# Nanobody substitutions against Ascaris major sperm protein

The starting design is a 118-residue nanobody (VHH) that finds no confidently predicted position on its target, major sperm protein isoform alpha from Ascaris suum.

Target sequence: AQSVPPGDINTQPSQKIVFNAPYDDKHTYHIKITNAGGRRIGWAIKTTNMRRLSVDPPCGVLDPKEKVLMAVSCDTFNAATEDLNNDRITIEWTNTPDGAAKQFRREWFQGDGMVRRKNLPIEYNL

Starting nanobody: EVQLQASGGGLVQPGGSLRLSCAASGITSDFDVMSWYRQAPGKQREVVATIYDDGRTKYQDSVEGRFTISRDMAKNTVYLQMNSLKPEDTAVYFCNAELLDEDYKQYWGQGTQVTVSS

Folding the sequences together gives this model.
């Protein structure tokens, strides 16, 4: 099927996610994801380090101009011994099919439609 | 300077109720996320309830149905109505607020003690 590229999203923060020491307690911050395009999108999150990073909700549907506040949590870890580089969150999104109900479906990402991605690197301040 | 002032704690018998308030000052914009946390002696601080700028709420399982978080946008104040209090609810309660901009900003209030004793 012919696909129309999904429009843009905006995130706040737009460039990176920053966690701050100390890391002996669970940290939870939020990201605002806004559909800046003209079509309804389905969106989902991938992370590089599922052992210490978690997100909630991990996926959803956004109409144009709609936003979601997604929790990003970091479990405790030993910053002196673990690799602090190369962690990121990837937001993936695609247009929903015309007429689809407003409920996330994984199969939207498995078809011929274009999927766009945005990476937000994670910075761990010490 | 942004300040969060928590109040409303006290000593109450099991089954009783308290209402916590957290008033914000020093800020001209609305917070995106406000939460109540609690910390019992010897335990890690834990999130109890969260309210988002669109009015959605989330609760820790142990308090759902008993606690209600709400906010007054005009007064920049968040509340925690605590009903059916149990001894395990005894803790220092802290309010927390987030502004989601290019720099992550989180603000914490001073704690208010809640004690539930038989």
């Amino acid at each position: 099927a012919q696909s129309v590229p999904p429009g843009d999203i905006n995130t706040q923060p737009s460039q990176k996610i920053v966690f701050n020491a100390p890391y002996d307690d669970k940290h939870t911050y939020h990201i605002k994801i806004t559909n800046a395009g003209g079509r309804r999108i389905g969106w989902a999150i991938k992370t590089t380090n599922m052992r210490r990073l978690s997100v909630d909700p991990p996926c959803g549907v956004l109409d144009p101009k709609e936003k979601v506040l997604m929790a990003v949590s970091c479990d405790t870890f030993n910053a002196a011994t673990e690799d602090l580089n190369n962690d990121r969150i990837t937001i993936e999104w695609t247009n929903t099919p015309d007429g689809a109900a407003k409920q996330f479906r994984r199969e939207w990402f498995q078809g011929d439609g274009m999927v766009r991605r945005k990476n937000l690197p994670i910075e761990y301040n010490l | 300077e942004v300040q969060l002032q928590a109040s409303g704690g006290g000593l109450v018998q099991p089954g009783g109720s308290l209402r916590l308030s957290c008033a914000a000052s020093g800020i001209t914009s609305d917070f995106d996320v406000m939460s109540w946390y609690r910390q019992a002696p010897g335990k890690q601080r834990e999130v109890v309830a969260t309210i988002y700028d669109d009015g959605r709420t989330k609760y820790q399982d142990s308090v759902e149905g008993r606690f209600t978080i709400s906010r007054d946008m005009a007064k920049n104040t968040v509340y925690l109505q605590m009903n059916s209090l149990k001894p395990e609810d005894t803790a220092v309660y802290f309010c927390n607020a987030e502004l989601l901009d290019e720099d992550y900003k989180q603000y914490w209030g001073q704690g208010t003690q809640v004690t539930v004793s038989s």

All structures and changes in binding described here are computed, and none has been checked by experiment. Residues are numbered sequentially along each chain, without an antibody numbering scheme. Substitutions are always in the nanobody, and each design is built on and compared with the template, the best design so far.

## Design 1: D54T

D54 in CDR2 has no assignable contacts in the unplaced starting design. What does a neutral threonine do here?

Result: D54T is a poorer predicted binder and is dropped. Its position is still uncertain, so contacts offer no explanation.

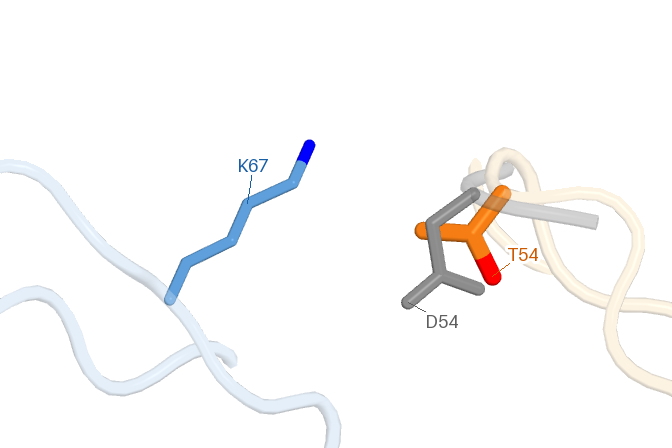
Close-up of D54T near target K67, with the old side chain in gray, the new one in orange and target residues in blue. Only one of the repeated predictions is pictured each time, with dashes for its possible hydrogen bonds; the text counts only contacts that most of the models share.

## Design 2: F31D

F31 in CDR1 likewise has no known partner. What happens when its aromatic ring gives way to a small acid?

Result: F31D is predicted to be beneficial and becomes the template. The nanobody now has a defined position, with D31 packing against target K32 and forming salt bridges to K32 and K67. These two strand lysines probably provide a positive patch that anchors the carboxylate.

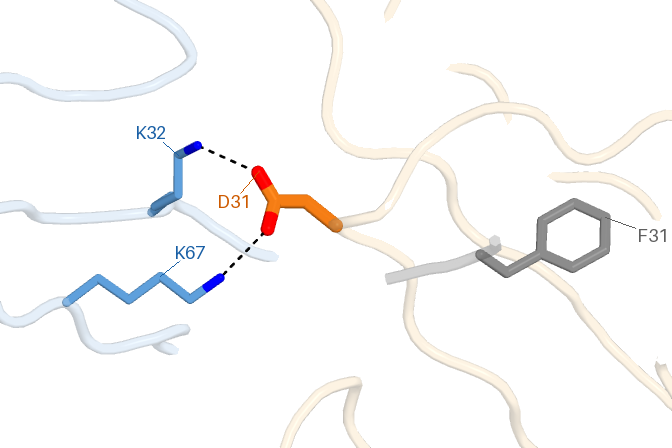
F31D with target K32 and K67, the old binder laid onto the new pose.

## Design 3: K58F/E102H

K58 in CDR2 forms a salt bridge with target D56, while E102 in CDR3 only grazes target Q12. How do phenylalanine and histidine fare in their places?

Result: The pair is predicted to be deleterious and is not kept. The docking becomes uncertain. Losing the K58 salt bridge is a plausible cause, but the two substitutions cannot be separated.

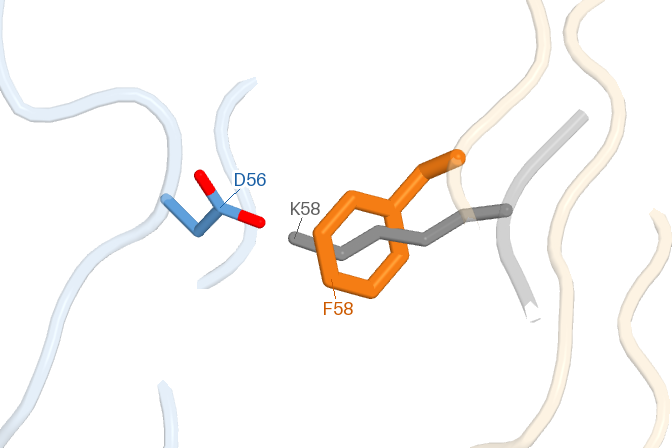
K58F with target D56.

## Design 4: Y104I

Y104 in CDR3 lies against target P13, K16, I17 and V18, and hydrogen-bonds to the backbone of K16 and I17. What is the effect of isoleucine?

Result: Y104I is predicted to be neutral, and the template stays. I104 packs against target P13 and Y29 but loses the hydrogen bonds. Nanobody E102 gains bonds to target S14 and its backbone, which may compensate.

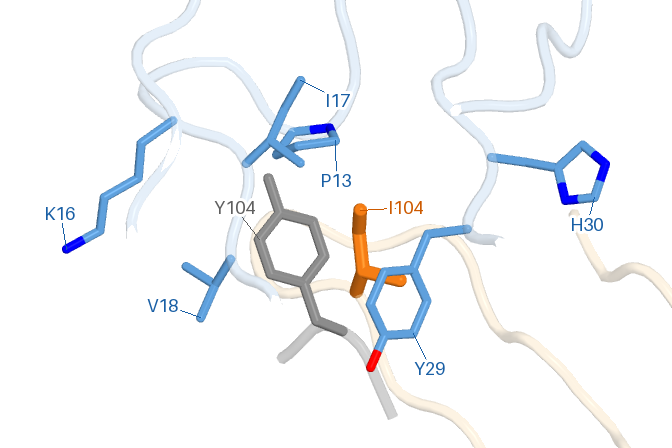
Y104I with target P13, K16, I17, V18, Y29 and H30.

## Design 5: T57L/D103E

Neither T57 in CDR2 nor D103 in CDR3 touches the target consistently. What follows from a leucine at the first and a longer acid at the second?

Result: This design is a better predicted binder, and both substitutions carry forward. L57 still has no stable contact, whereas E103 packs against target Q12 and P13. Glutamate's extra methylene may supply the reach, though neither substitution is tested alone.

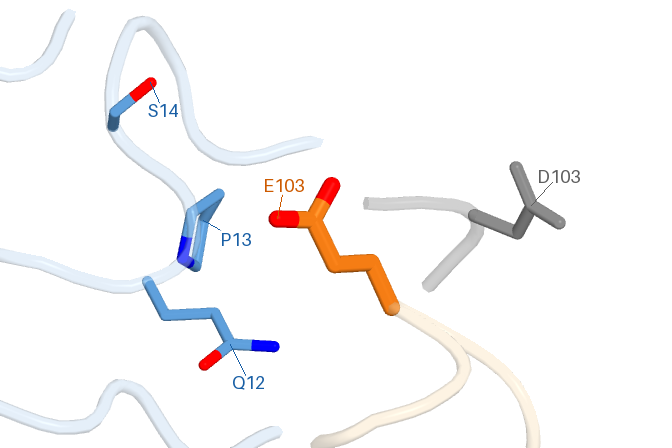
D103E with target Q12, P13 and S14.

## Design 6: D53S/Y104I

D53 in CDR2 forms a salt bridge with target K67. Y104 now rests on target P13, I17, V18 and Y29, bonding to the backbone of K16 and V18. How does the template respond to serine and isoleucine?

Result: The combination is predicted to be deleterious and is discarded. S53 merely brushes target L69, and I104 keeps only P13 and Y29. Nanobody E102 again bonds to target S14, while nanobody L100 loses target I31. Since Y104I was neutral on the earlier template, the missing salt bridge is the likelier cause.

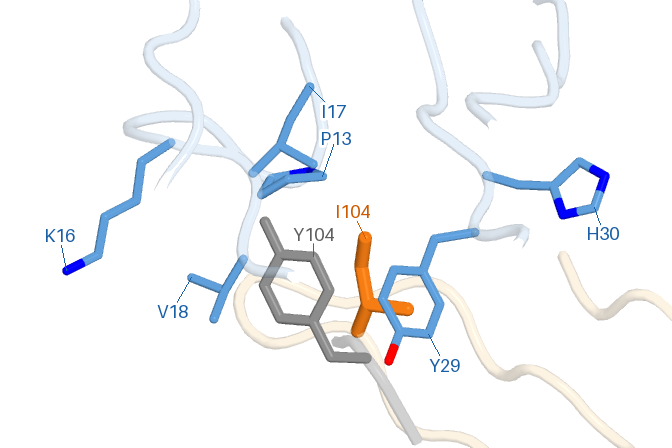
Y104I with target P13, K16, I17, V18, Y29 and H30.

## Design 7: R56S

R56 in CDR2 hydrogen-bonds to the backbone of target L69. What does a short polar serine do in its place?

Result: R56S is a far poorer predicted binder, so arginine stays. The complex can no longer be placed reliably. Serine is probably too short to reach the backbone that arginine engages.

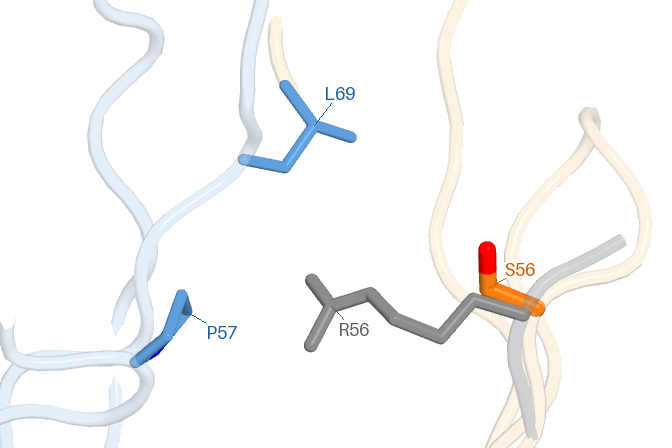
R56S with target P57 and L69, the variant laid onto the earlier design's pose.

## Design 8: D31Q/E103R

Nanobody D31 pairs with target K32 and K67, and E103 packs against target Q12 and P13. What if the first becomes neutral and the second positive?

Result: The pair is predicted to be strongly deleterious and is set aside. No dependable binding position remains. Glutamine cannot form salt bridges to the lysines, which may explain the loss, but the charge reversal at 103 could contribute too.

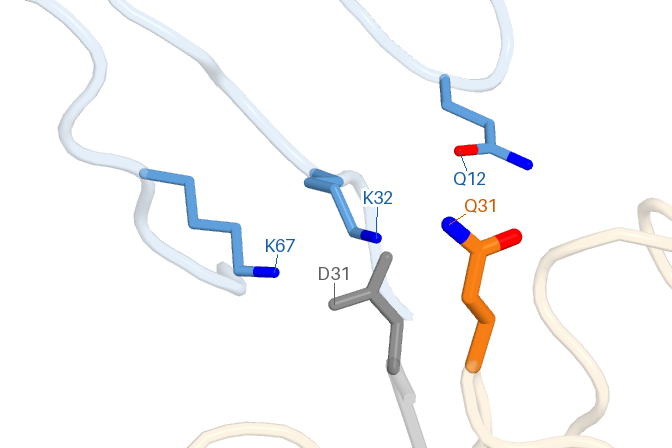
D31Q with target Q12, K32 and K67.

## Design 9: D53A

Nanobody D53 holds its salt bridge to target K67. What does trimming it to alanine do, with nothing else changed?

Result: D53A is a poorer predicted binder, leaving the template unchanged. A53 makes no lasting contact with the target. This suggests that the charge pair helps this template, and it fits the outcome of the design containing D53S.

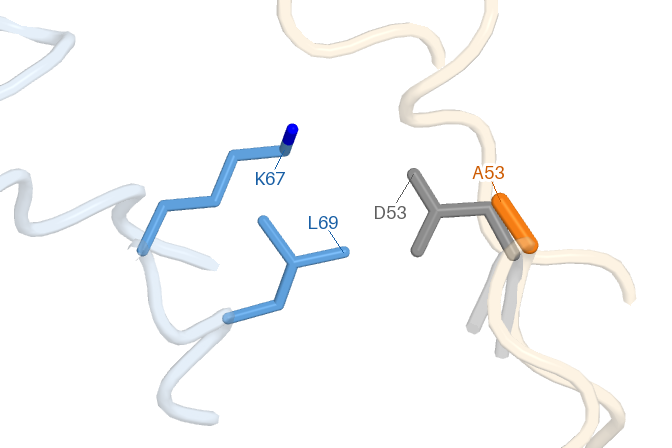
D53A with target K67 and L69.

## Design 10: D31S

Nanobody D31 packs against target K32 and bridges it and K67. How does serine, also small and polar, compare?

Result: D31S is predicted to be strongly deleterious and is not adopted. The docking loses its definition. Small size and polarity seem insufficient here, pointing to the negative charge as the useful feature.

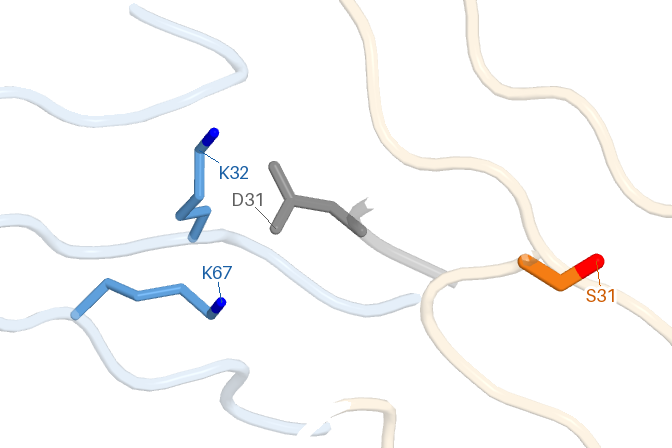
D31S with target K32 and K67, the variant laid onto the earlier design's pose.

## Design 11: R56F

Nanobody R56 reaches the backbone of target L69 with a hydrogen bond. What happens with a bulky phenylalanine?

Result: Like R56S, this is a far poorer predicted binder, and it is dropped. Its placement is unresolved. Taken together, the two suggest that the position needs both reach and a hydrogen-bond donor, perhaps with positive charge.

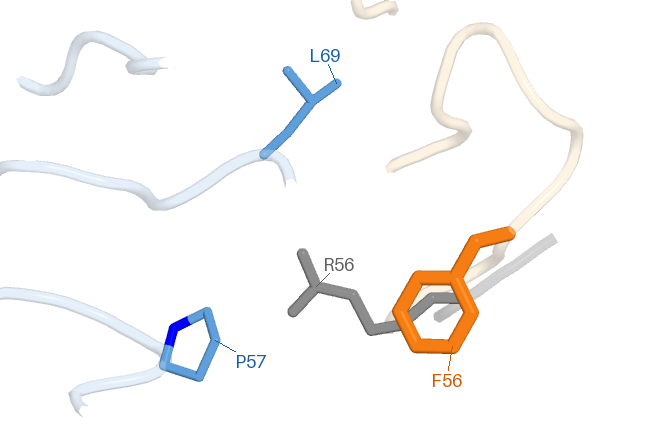
R56F with target P57 and L69.

## Design 12: E98Y

E98 in CDR3 packs against target Y29 and H30, hydrogen-bonding to both the side chain and backbone of H30. How does tyrosine fare against this strand?

Result: E98Y is predicted to be strongly deleterious, so glutamate is retained. The model no longer settles on an arrangement. A rigid ring with one hydroxyl probably cannot reproduce the carboxylate's two bonds and may crowd the strand.

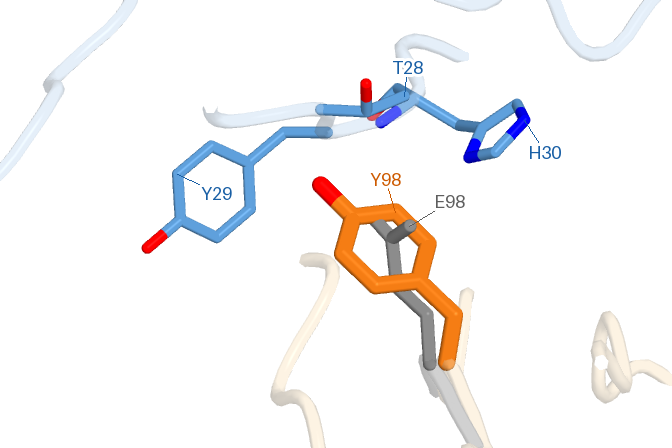
E98Y with target T28, Y29 and H30, the variant laid onto the earlier design's pose.

## Design 13: L100V

L100 in CDR3 packs against target H30, I31, K32 and L69, and its backbone bonds to target Q12. What does the shorter valine do?

Result: L100V is a far better predicted binder and becomes the template. V100 itself touches only target H30 and L69. However, nanobody D101 gains a backbone hydrogen bond to target Q12 and a salt bridge to K32, and nanobody D31 now packs against target L69. The smaller side chain may let the surrounding loops seat more favorably.

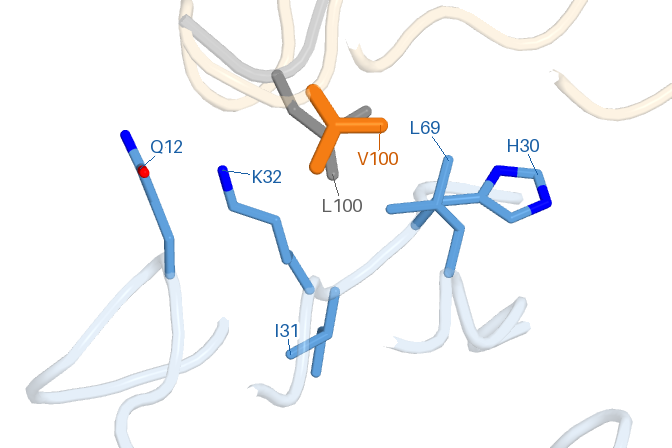
L100V with target Q12, H30, I31, K32 and L69.

## Design 14: Y104H

Nanobody Y104 contacts target P13, V18 and Y29 and bonds to the backbone of K16 and V18. What changes with histidine's smaller ring?

Result: Y104H is predicted to be deleterious and is not kept. H104 packs against target Q12 and P13 and bonds to the backbone of Q12 and H30. Three other nanobody residues lose target contacts: D31 with L69, V100 with H30, and D101 with Q12. Histidine's new partners may pull CDR3 out of place, a cost not evident with isoleucine on an earlier template.

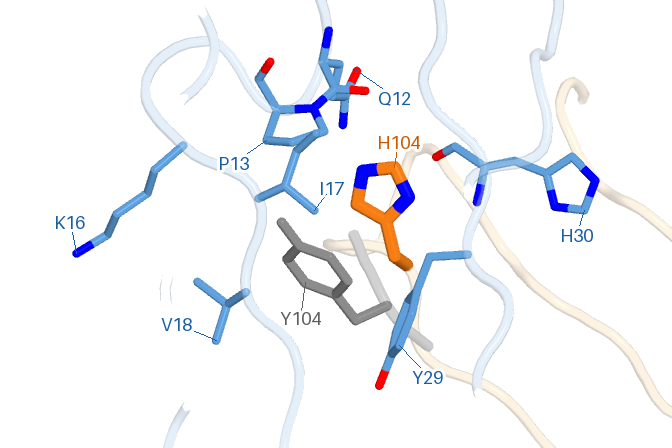
Y104H with target Q12, P13, K16, V18, Y29 and H30.

## Design 15: V100Y/D101S

V100 sits against target H30 and L69. Its CDR3 neighbor D101 bonds to target Q12 through its backbone and pairs with target K32. What is the effect of tyrosine and serine here?

Result: The design is a far poorer predicted binder and is discarded. It has no reliable docking position. Tyrosine may be too large where valine outperforms leucine, although serine also removes a salt bridge and could share the responsibility.

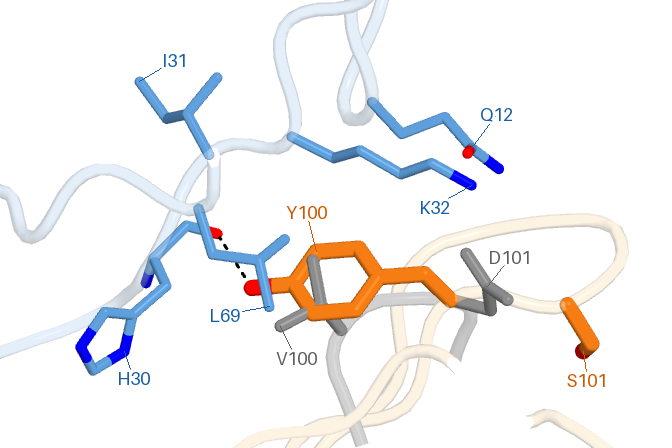
V100Y/D101S with target Q12, H30, I31, K32 and L69.

## Design 16: D32R/D101A

Nanobody D32 in CDR1 makes only glancing contact with target L69, while D101 engages target Q12 and K32. What happens when these acids become arginine and alanine?

Result: The pair is predicted to be neutral, and the template stands. R32 still just skims target L69, and A101 keeps the backbone bond to target Q12. The salt bridge to target K32 goes, as does the one between nanobody D53 and target K67. Neither seems essential in this setting, though the contacts do not explain why their loss costs so little.

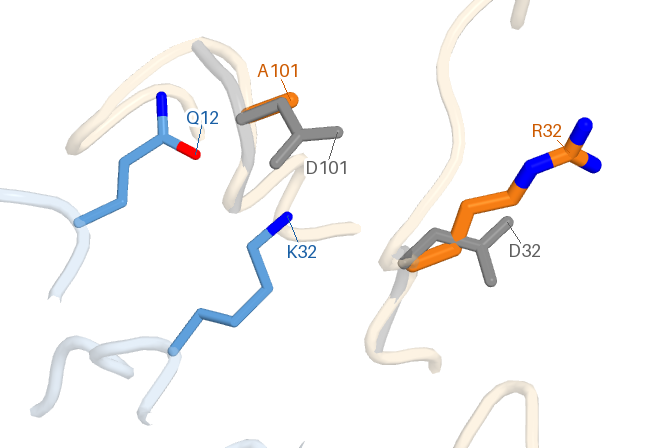
D32R/D101A with target Q12 and K32.

## Design 17: D31Y

Nanobody D31 packs against target K32 and L69 and forms salt bridges with K32 and K67. How does tyrosine compare?

Result: D31Y is a poorer predicted binder, so aspartate remains. Y31 finds no consistent partner. Nanobody D101 loses target Q12 and K32, and E103 loses Q12. Meanwhile nanobody D32 takes up a salt bridge to target K32 and packs against L69, and V100 gains target I31. The neighboring acid may partly cover for the missing charge.

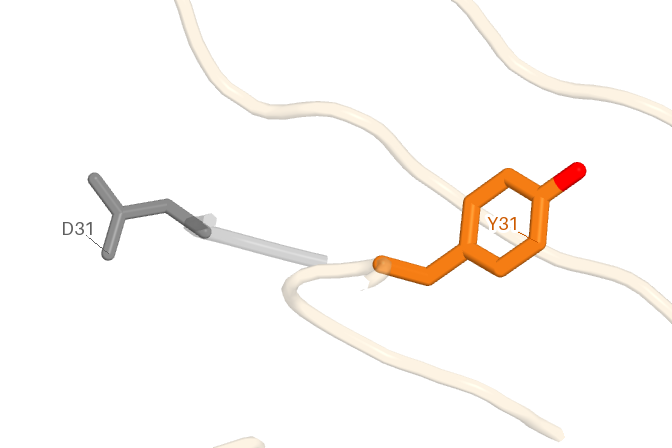
D31Y, with the old binder laid onto the new pose and no target residue close enough to draw.

## The best design: F31D/T57L/L100V/D103E

This design is a far better predicted binder than the start, and its interface is modelled with moderate confidence.

Final nanobody: EVQLQASGGGLVQPGGSLRLSCAASGITSDDDVMSWYRQAPGKQREVVATIYDDGRLKYQDSVEGRFTISRDMAKNTVYLQMNSLKPEDTAVYFCNAELVDEEYKQYWGQGTQVTVSS

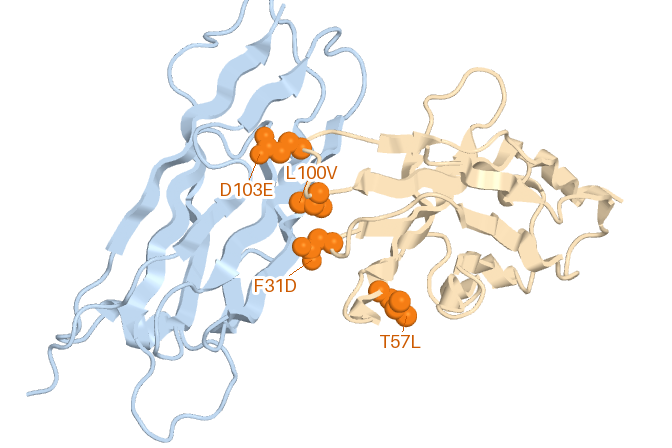
The whole final complex, with the target in pale blue, the binder in pale orange and the side chains that differ from the start as orange spheres.

## What the predictions favor on this target

The predictions favor acids facing target K32 and K67. Aspartate at nanobody position 31 matters most, since every design without it loses ground. D53 appears to help, though its salt bridge is not always required, and the charge of D101 seems more dispensable.

Around target H30 and L69, they favor glutamate at nanobody position 98 for hydrogen bonding and a compact valine at 100. Nanobody R56 supplies a long donor for the target L69 backbone and, in the final model, joins K58 in pairing with target D56. Nanobody V33 and Y52 also contact target H30, while Q44 meets target D24 and D25 and Q106 meets T28 and Y29, but these four positions are untested.

Near target P13, the preferred nanobody residues are Y104, with isoleucine tolerated on an earlier template, and E103, whose predicted benefit is seen only together with L57.

The predictions argue against uncharged residues at nanobody position 31, serine or phenylalanine at 56, tyrosine at 98, histidine at 104 and, less certainly, a bulky ring at 100.